# Recognition of the DgcS GGDEF domain by a nanobody

The target is the GGDEF domain of DgcS from Shewanella oneidensis, a diguanylate cyclase, the kind of enzyme that makes the bacterial messenger cyclic di-GMP. The site is a largely hydrophobic patch of β-strands, bordered by helices and a short loop.

Target sequence: GSVSLIVLDLDNFKKLNDKYGHKCGDYILKEFGDIIRSSIRSTDQAFRIGGDEFVVIVQGNIHAAGLLCERIVSATNTHASFHQFGVSCSLGAAEASETMEAEQLYEQADKTLYQAKASGRNCYKLSPT

Starting sequence of the 124-residue nanobody: QVQLVETGGGLVQPGGSLRLSCTASGFSFFFYRMNWVRQAPGKGLEWLSGINPLSRTTSYADSVKGRFTISRDNAKNTLYLQMNSLQPDDTAVYFCARADALSGGFSLSSLDYWGQGTQVTVSS

This is the structural model for those sequences.
Amino acid sequence: GSVSLIVLDLDNFKKLNDKYGHKCGDYILKEFGDIIRSSIRSTDQAFRIGGDEFVVIVQGNIHAAGLLCERIVSATNTHASFHQFGVSCSLGAAEASETMEAEQLYEQADKTLYQAKASGRNCYKLSPT
Amino acid sequence: QVQLVETGGGLVQPGGSLRLSCTASGFSFFFYRMNWVRQAPGKGLEWLSGINPLSRTTSYADSVKGRFTISRDNAKNTLYLQMNSLQPDDTAVYFCARADALSGGFSLSSLDYWGQGTQVTVSS
Repeated sequence: GSVSLIVLDLDNFKKLNDKYGHKCGDYILKEFGDIIRSSIRSTDQAFRIGGDEFVVIVQGNIHAAGLLCERIVSATNTHASFHQFGVSCSLGAAEASETMEAEQLYEQADKTLYQAKASGRNCYKLSPT
Repeated sequence: QVQLVETGGGLVQPGGSLRLSCTASGFSFFFYRMNWVRQAPGKGLEWLSGINPLSRTTSYADSVKGRFTISRDNAKNTLYLQMNSLQPDDTAVYFCARADALSGGFSLSSLDYWGQGTQVTVSS
């Protein structure tokens, strides 16, 4: 079956740390990880790959990835602490072709994440198939 | 099933060099932080080095900084430790270890799978 990748990044995370300290930043990172964990299915897998960057391997096509992106953005937008601290997330997703290596898939999803950030943040974008 | 297999250990004279390899299977190696840890005879575990999956940003314990180099080859699912200027105090079992997928740092408490270890003995 199809496999897709979502790359997720917290918007304005450096500003959060600068304004409220690293303990607040750590708290928000934990809450974001919990949101991701509660949003994915057992066949999906989530990773923290950097300070405020996460990925999800989705067992599904780009449409399934889009539904997951919508759930995560919605969950962060309704989360009291994200609202309190003015934090949101941006996501980019891409669907793997049969010959695509993991690094190529990541680069495609990451490019799409950049587009989400450039369009105003607090949203997701899906790469054309 | 997750497997981590270390190779490259052995006997080496003080001042010598050795390169350890760790071959991974059964999981998406590309996305995991990977680590080296050692245990000297009669001692506790000592975290040595870690490497991020994508940025390949590395971190080292002070005890090995400048002498050891961690690296990874994601195409071969292999983690490496180049050890130079080895001293008798480096004698230990060396373990390859994978960090939990959602952990945020390099610490012993974040490691969820370990290899069997490979013995390194530095002796004249």

Numbering is sequential along each chain and follows no antibody scheme. All structures and binding effects described here are predicted by computation, and none is measured. Each mutant is made from and compared with the parent sequence, meaning the best design so far.

## The strand surface and its edge

The first mutant carries A101->G in CDR3. Binder A101 rests against target F47 and shares a backbone-to-backbone hydrogen bond with target R48. Swapping in glycine is predicted to leave an equally good binder. The side-chain contact disappears while the hydrogen bond stays, suggesting that the methyl group adds little. The parent sequence keeps alanine.

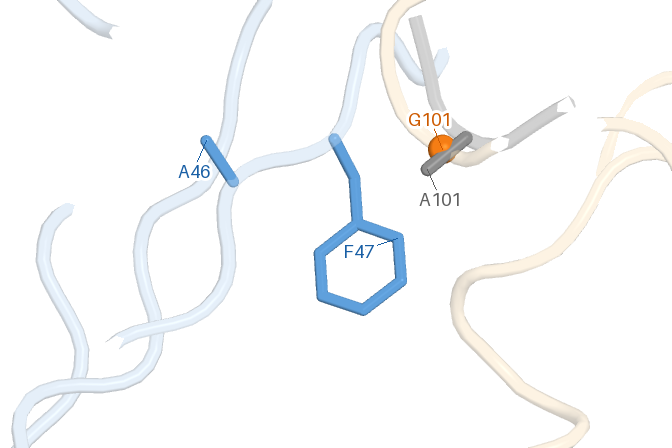
A101->G beside target A46 and F47, with the old side chain in gray, the new one in orange and target residues in blue. In every panel, a dashed line is a polar contact in that particular model; the text follows the consensus of the predictions, so the two can differ.

F31->M alters a CDR1 ring that lies among target L5, F47, V55 and I57. With this mutation, the complex is expected to be far less stable. Methionine misses target L5, and binder Y32 loses its hydrogen bond to target Q45. New polar contacts with target I49 and E103 do not compensate. A thin, flexible chain probably fills this hydrophobic patch less well than a broad, rigid ring.

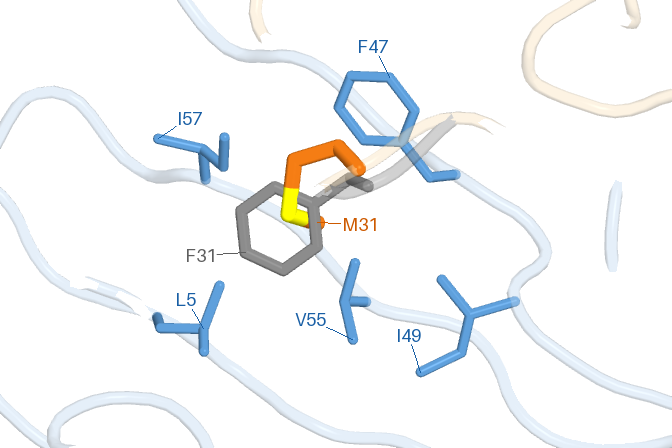
F31->M among target L5, F47, I49, V55 and I57.

F31->M/L54->F/A101->W/G104->L changes the same two positions along with binder L54, which touches target I49 and Y106, and binder G104, which grazes target R48. The predicted effect on binding is strongly negative. The nanobody cannot be placed reliably, so there are no contacts to interpret. F31->M is damaging alone and may account for part of the loss.

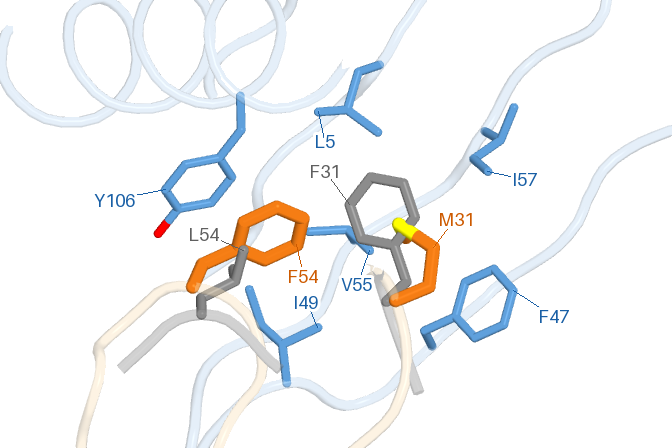
F31->M/L54->F with target L5, F47, I49, V55, I57 and Y106.

G104->E puts an acid where the binder's glycine only brushes target R48. In the calculations, it neither helps nor hurts binding. Glutamate lies against that arginine and forms a salt bridge, while binder L102 loses touch with target F54. The charge pair may only just repay the cost of shedding water, and it is not carried forward.

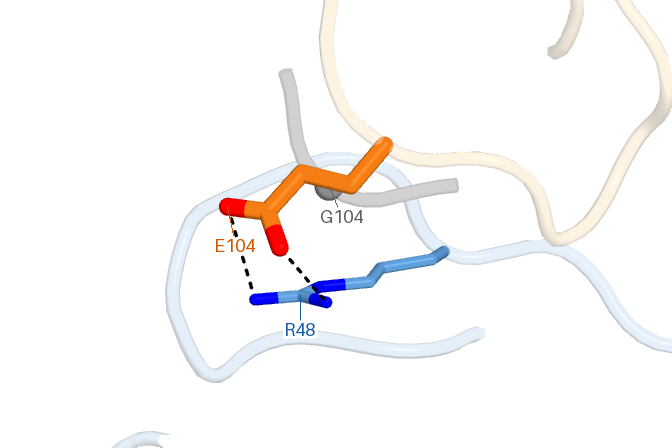
G104->E next to target R48.

A101->P places a ring at the binder position that meets target F47 and the backbone of target R48. The swap is predicted to leave affinity about the same, and alanine stays. Proline preserves both contacts. Since it has no backbone NH, the hydrogen bond presumably uses the binder's carbonyl, which alanine, glycine and proline all supply.

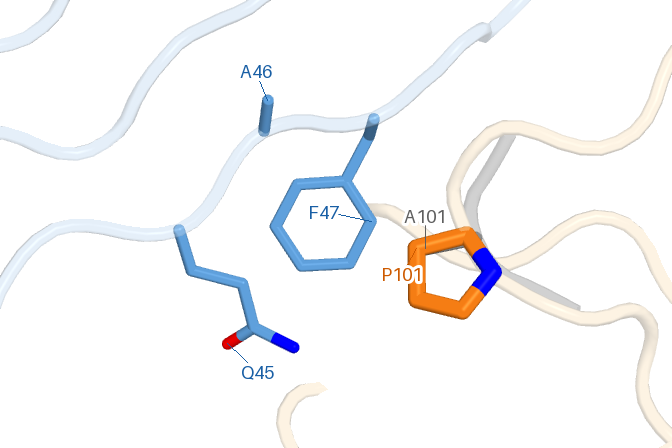
A101->P beside target Q45, A46 and F47.

G104->V replaces the glycine near target R48 with a small branched side chain. Once the binder acquires it, the modelled complex is more stable. Valine reaches target D26, L29 and K30, and the backbone of binder S103 bonds to target R48, although binder Y32 lets go of target Q45. The added buried surface is a likely source of the gain. This mutant becomes the parent sequence.

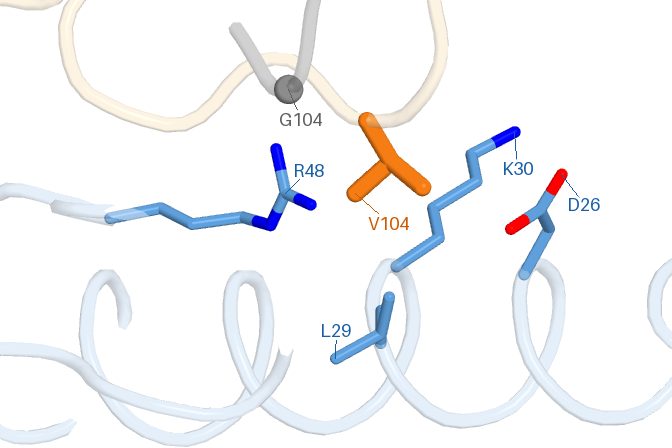
G104->V with target D26, L29, K30 and R48.

A101->P is now made in the valine background, where binder A101 still meets target F47 and R48. Its computed effect on binding is neutral, and it is not kept. Both contacts survive. Binder Y32 regains its hydrogen bond as binder S103 loses its own, perhaps an even exchange.

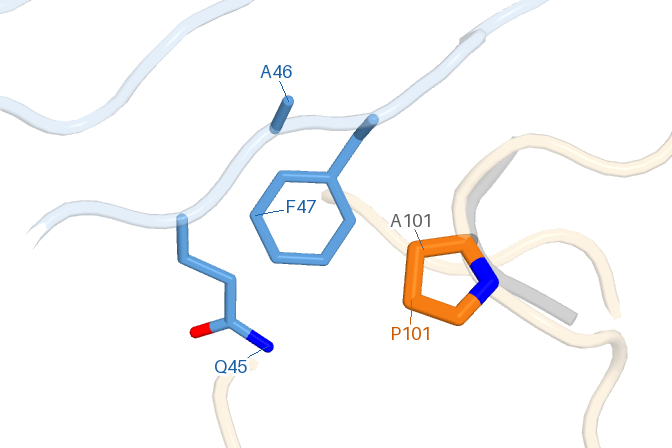
A101->P near target Q45, A46 and F47.

## The target loop and the flanking helices

R33->W/N52->L/P53->A/L102->Y spans all three CDRs. Binder R33 bonds to the backbone of target R48, close to that residue's positive charge, and touches target I49, as does binder P53. Binder N52 skims the target loop from I49 to G51, and binder L102 nestles among target R37, A46, F47 and F54. Together the mutations greatly hurt predicted binding.

Tryptophan keeps the backbone bond and alanine still meets target I49, but binder L52 has no lasting partner. Tyrosine bonds to the backbone of target G33 and leaves target F47, while binder V104 slips from target D26 and L29. Disturbed CDR3 packing is plausible, though no single mutation can be blamed.

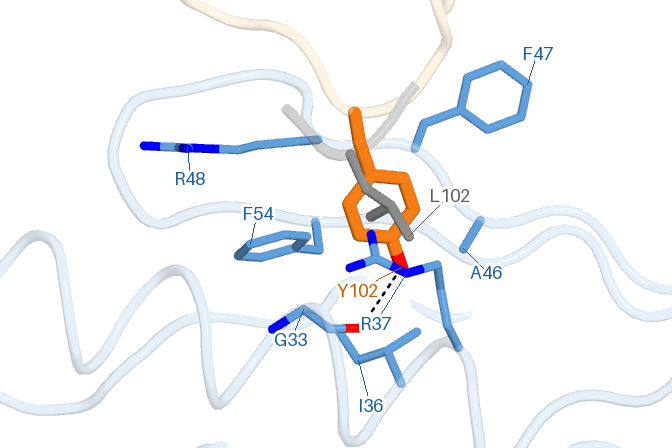
L102->Y among target G33, I36, R37, A46, F47, R48 and F54.

R33->W/S55->G/A101->P/S103->I changes three binder residues that hydrogen-bond to target R48, plus S55, which has no regular contact. Swapping these in is expected to give a weaker binder. Tryptophan and proline keep their bonds, and tryptophan covers target I49 and G50. However, binder I103 makes no lasting contact and binder V104 leaves target D26, L29 and K30, losses that may outweigh the added packing.

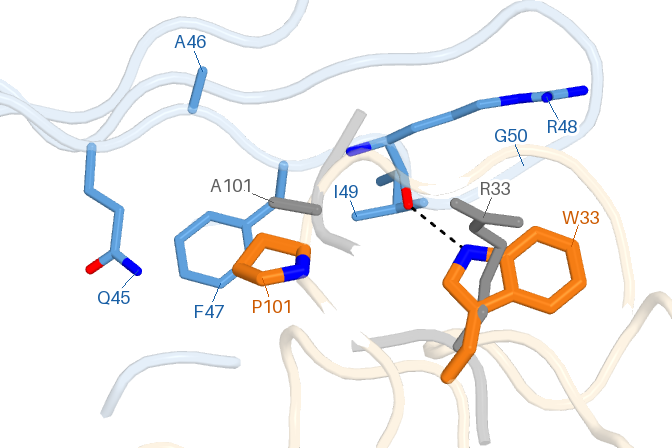
R33->W/A101->P along the target segment from Q45 to G50.

In Y32->F/T57->R/A101->G/V104->I, the original binder Y32 and A101 both touch target F47, T57 has no steady partner, and V104 meets target D26, L29 and K30. With these mutations, the complex is predicted to be much less stable. Phenylalanine holds on to target F47, glycine does not, arginine finds no partner, and isoleucine trades target D26 for R48. These modest shifts do not explain so large a loss.

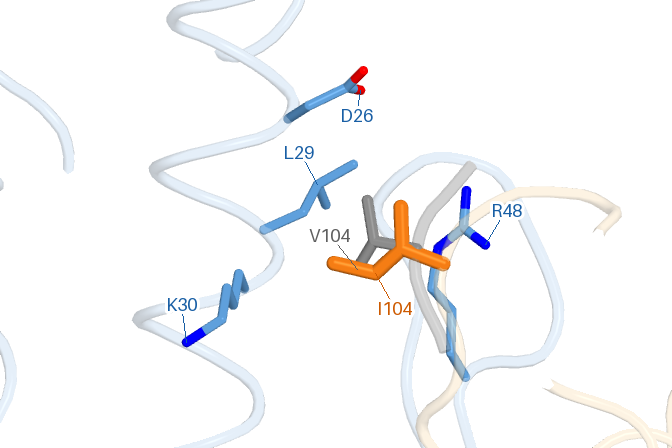
V104->I with target D26, L29, K30 and R48.

Y32->F/T57->R/A101->G/V104->G repeats three of those mutations and removes the side chain that meets target D26, L29 and K30. The modelled effect on binding is strongly negative. Binder G104 merely grazes target R48, binder S103 loses its hydrogen bond, and binder L102 parts from target R37. Because A101->G was neutral earlier, suspicion falls on the shared Y32->F and T57->R, but neither is tested alone.

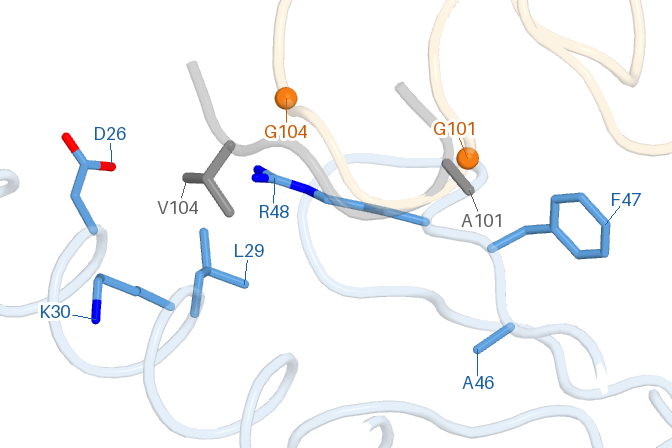
A101->G/V104->G with target D26, L29, K30, A46, F47 and R48.

L102->Y by itself replaces the leucine seated among target R37, A46, F47 and F54. It hurts computed binding. Tyrosine touches the first two and bonds to the backbone of target A46, but loses both phenylalanines. This recess between helix and strands seems to suit a compact aliphatic group better than a longer ring with a polar tip.

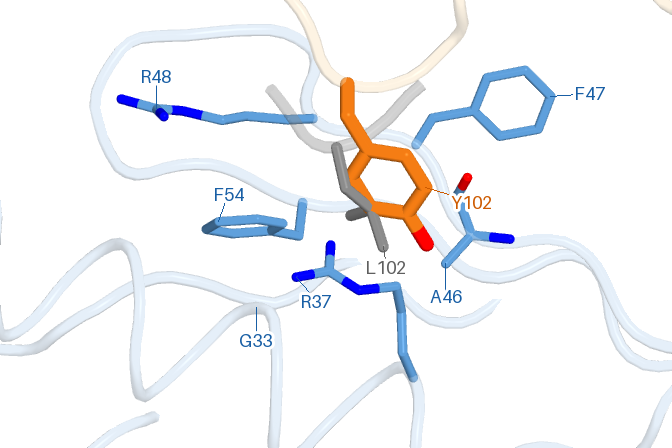
L102->Y among target G33, R37, A46, F47, R48 and F54.

F30->H/F31->I/R33->Y/V104->W involves four contact points. Binder F30 leans on target A102 and E103, binder F31 covers the strand patch, binder R33 meets target R48 and I49, and binder V104 lies by target L29. The swap is predicted to leave a far weaker binder. No dependable bound arrangement emerges, so the cause is unresolved, although removing two interface phenylalanines at once is a reasonable suspect.

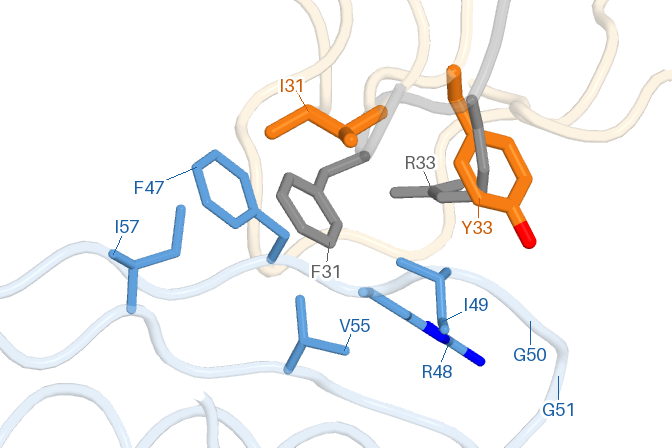
F31->I/R33->Y with target F47 through G51, V55 and I57.

## The surface around target I49

L54->W enlarges a CDR2 residue that, in the current parent sequence, touches target Y106. The resulting complex is expected to be about as stable as before. Tryptophan adds target I49 and V55, while binder V104 loses target K30. More contact need not mean a net gain, and leucine stays.

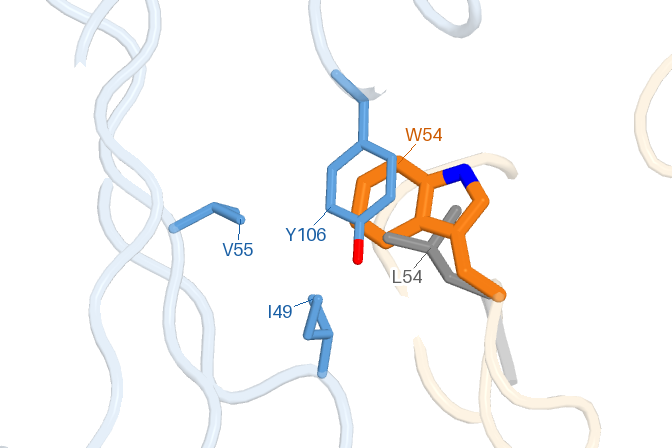
L54->W against target I49, V55 and Y106.

R33->F removes the binder arginine that touches target I49 and bonds to the backbone of target R48 near its like charge. The predicted effect on binding is neutral. Phenylalanine keeps the I49 contact but cannot make the hydrogen bond, so relief from repulsion may be offset by the lost bond. The parent sequence is unchanged.

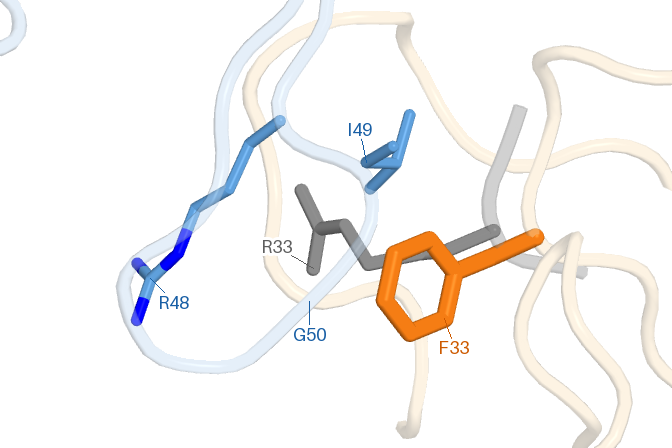
R33->F beside target R48, I49 and G50.

R33->W exchanges the same arginine, with its contacts to target R48 and I49, for an indole. In the model, this helps binding. Tryptophan bonds to the backbone of target R48 and covers target I49 and G50, while binder Y32 and N52 gain hydrogen bonds to target Q45 and I49, respectively. The indole probably succeeds by combining a hydrogen-bond donor with a broad, uncharged face, a benefit apparently masked in the earlier combinations. This mutant becomes the parent sequence.

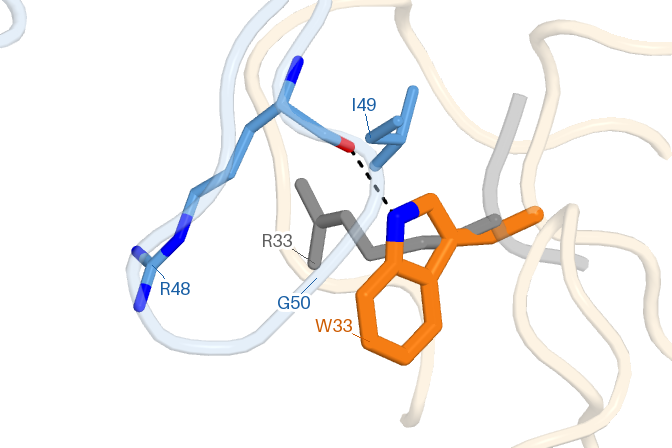
R33->W beside target R48, I49 and G50.

W33->S puts a small polar residue in place of the indole that engages target R48, I49 and G50. Swapping in serine is predicted to weaken the binder. Serine makes no persistent contact, and binder N52 loses its bond to target I49. Removing the charge thus seems insufficient unless the side chain also reaches the target. Tryptophan stays.

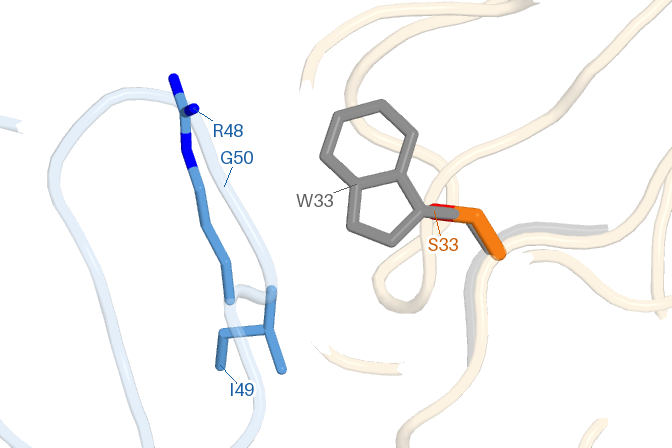
W33->S beside target R48, I49 and G50.

N52->T/S103->I/V104->G/S110->V alters CDR2 and CDR3. In the parent sequence, binder N52 bonds to the backbone of target I49, binder V104 now rests only on target R48, and neither serine has a regular partner. With all four mutations, the computed complex is more stable, and they are carried forward.

The backbone of binder I103 bonds to target R48, and binder L102 regains target F54. Threonine only brushes target I49, while binder G104 and V110 make no lasting contact. CDR3 may be better seated, but the contacts explain little and no mutation can be credited separately.

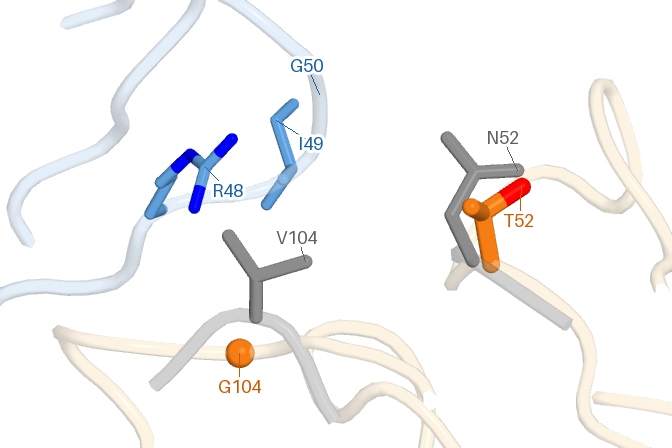
N52->T/V104->G with target R48, I49 and G50.

## The interface as a whole

This last mutant is the best design overall and is predicted to bind far better than the start, with a confidently modelled interface. It differs from the start by R33->W/N52->T/S103->I/S110->V, binder position 104 having returned to glycine.

Final sequence: QVQLVETGGGLVQPGGSLRLSCTASGFSFFFYWMNWVRQAPGKGLEWLSGITPLSRTTSYADSVKGRFTISRDNAKNTLYLQMNSLQPDDTAVYFCARADALIGGFSLSVLDYWGQGTQVTVSS

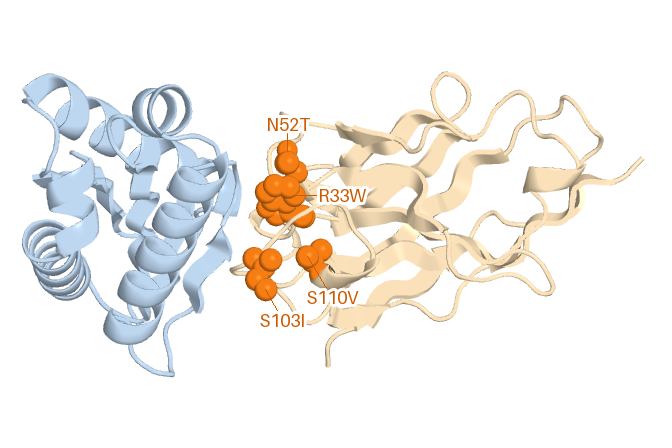
The final complex, with the target in pale blue, the binder in pale orange and side chains that differ from the start as orange spheres.

The predictions favor an aromatic CDR1. Binder F31 covers target L5, F47, I49, V55 and I57, binder F30 leans on the target helix at A102, E103 and Y106, and binder Y32 touches target F47 while bonding to target Q45. At binder position 33 they favor tryptophan, a large neutral side chain that can also donate a hydrogen bond to the backbone of target R48.

In CDR3, they favor leucine at 102 for the recess formed by target R37, A46, F47 and F54. Binder positions 101 and 103 hold target R48 through their backbones, with alanine, glycine or proline tolerated at 101. Valine at binder position 104 helps in the starting background but is absent from the best design. In CDR2, P53 and L54 offer hydrophobic contact to target I49 and Y106, and binder R56 forms a salt bridge with target E53.

The predictions disfavor methionine at binder position 31, serine at 33 and tyrosine at 102, as well as the combinations containing Y32->F/T57->R. They give no reward for a salt bridge from position 104 or extra bulk at 54. Above all, they favor closely fitted hydrophobic side chains around target F47, supported by hydrogen bonds to the backbone of target R48.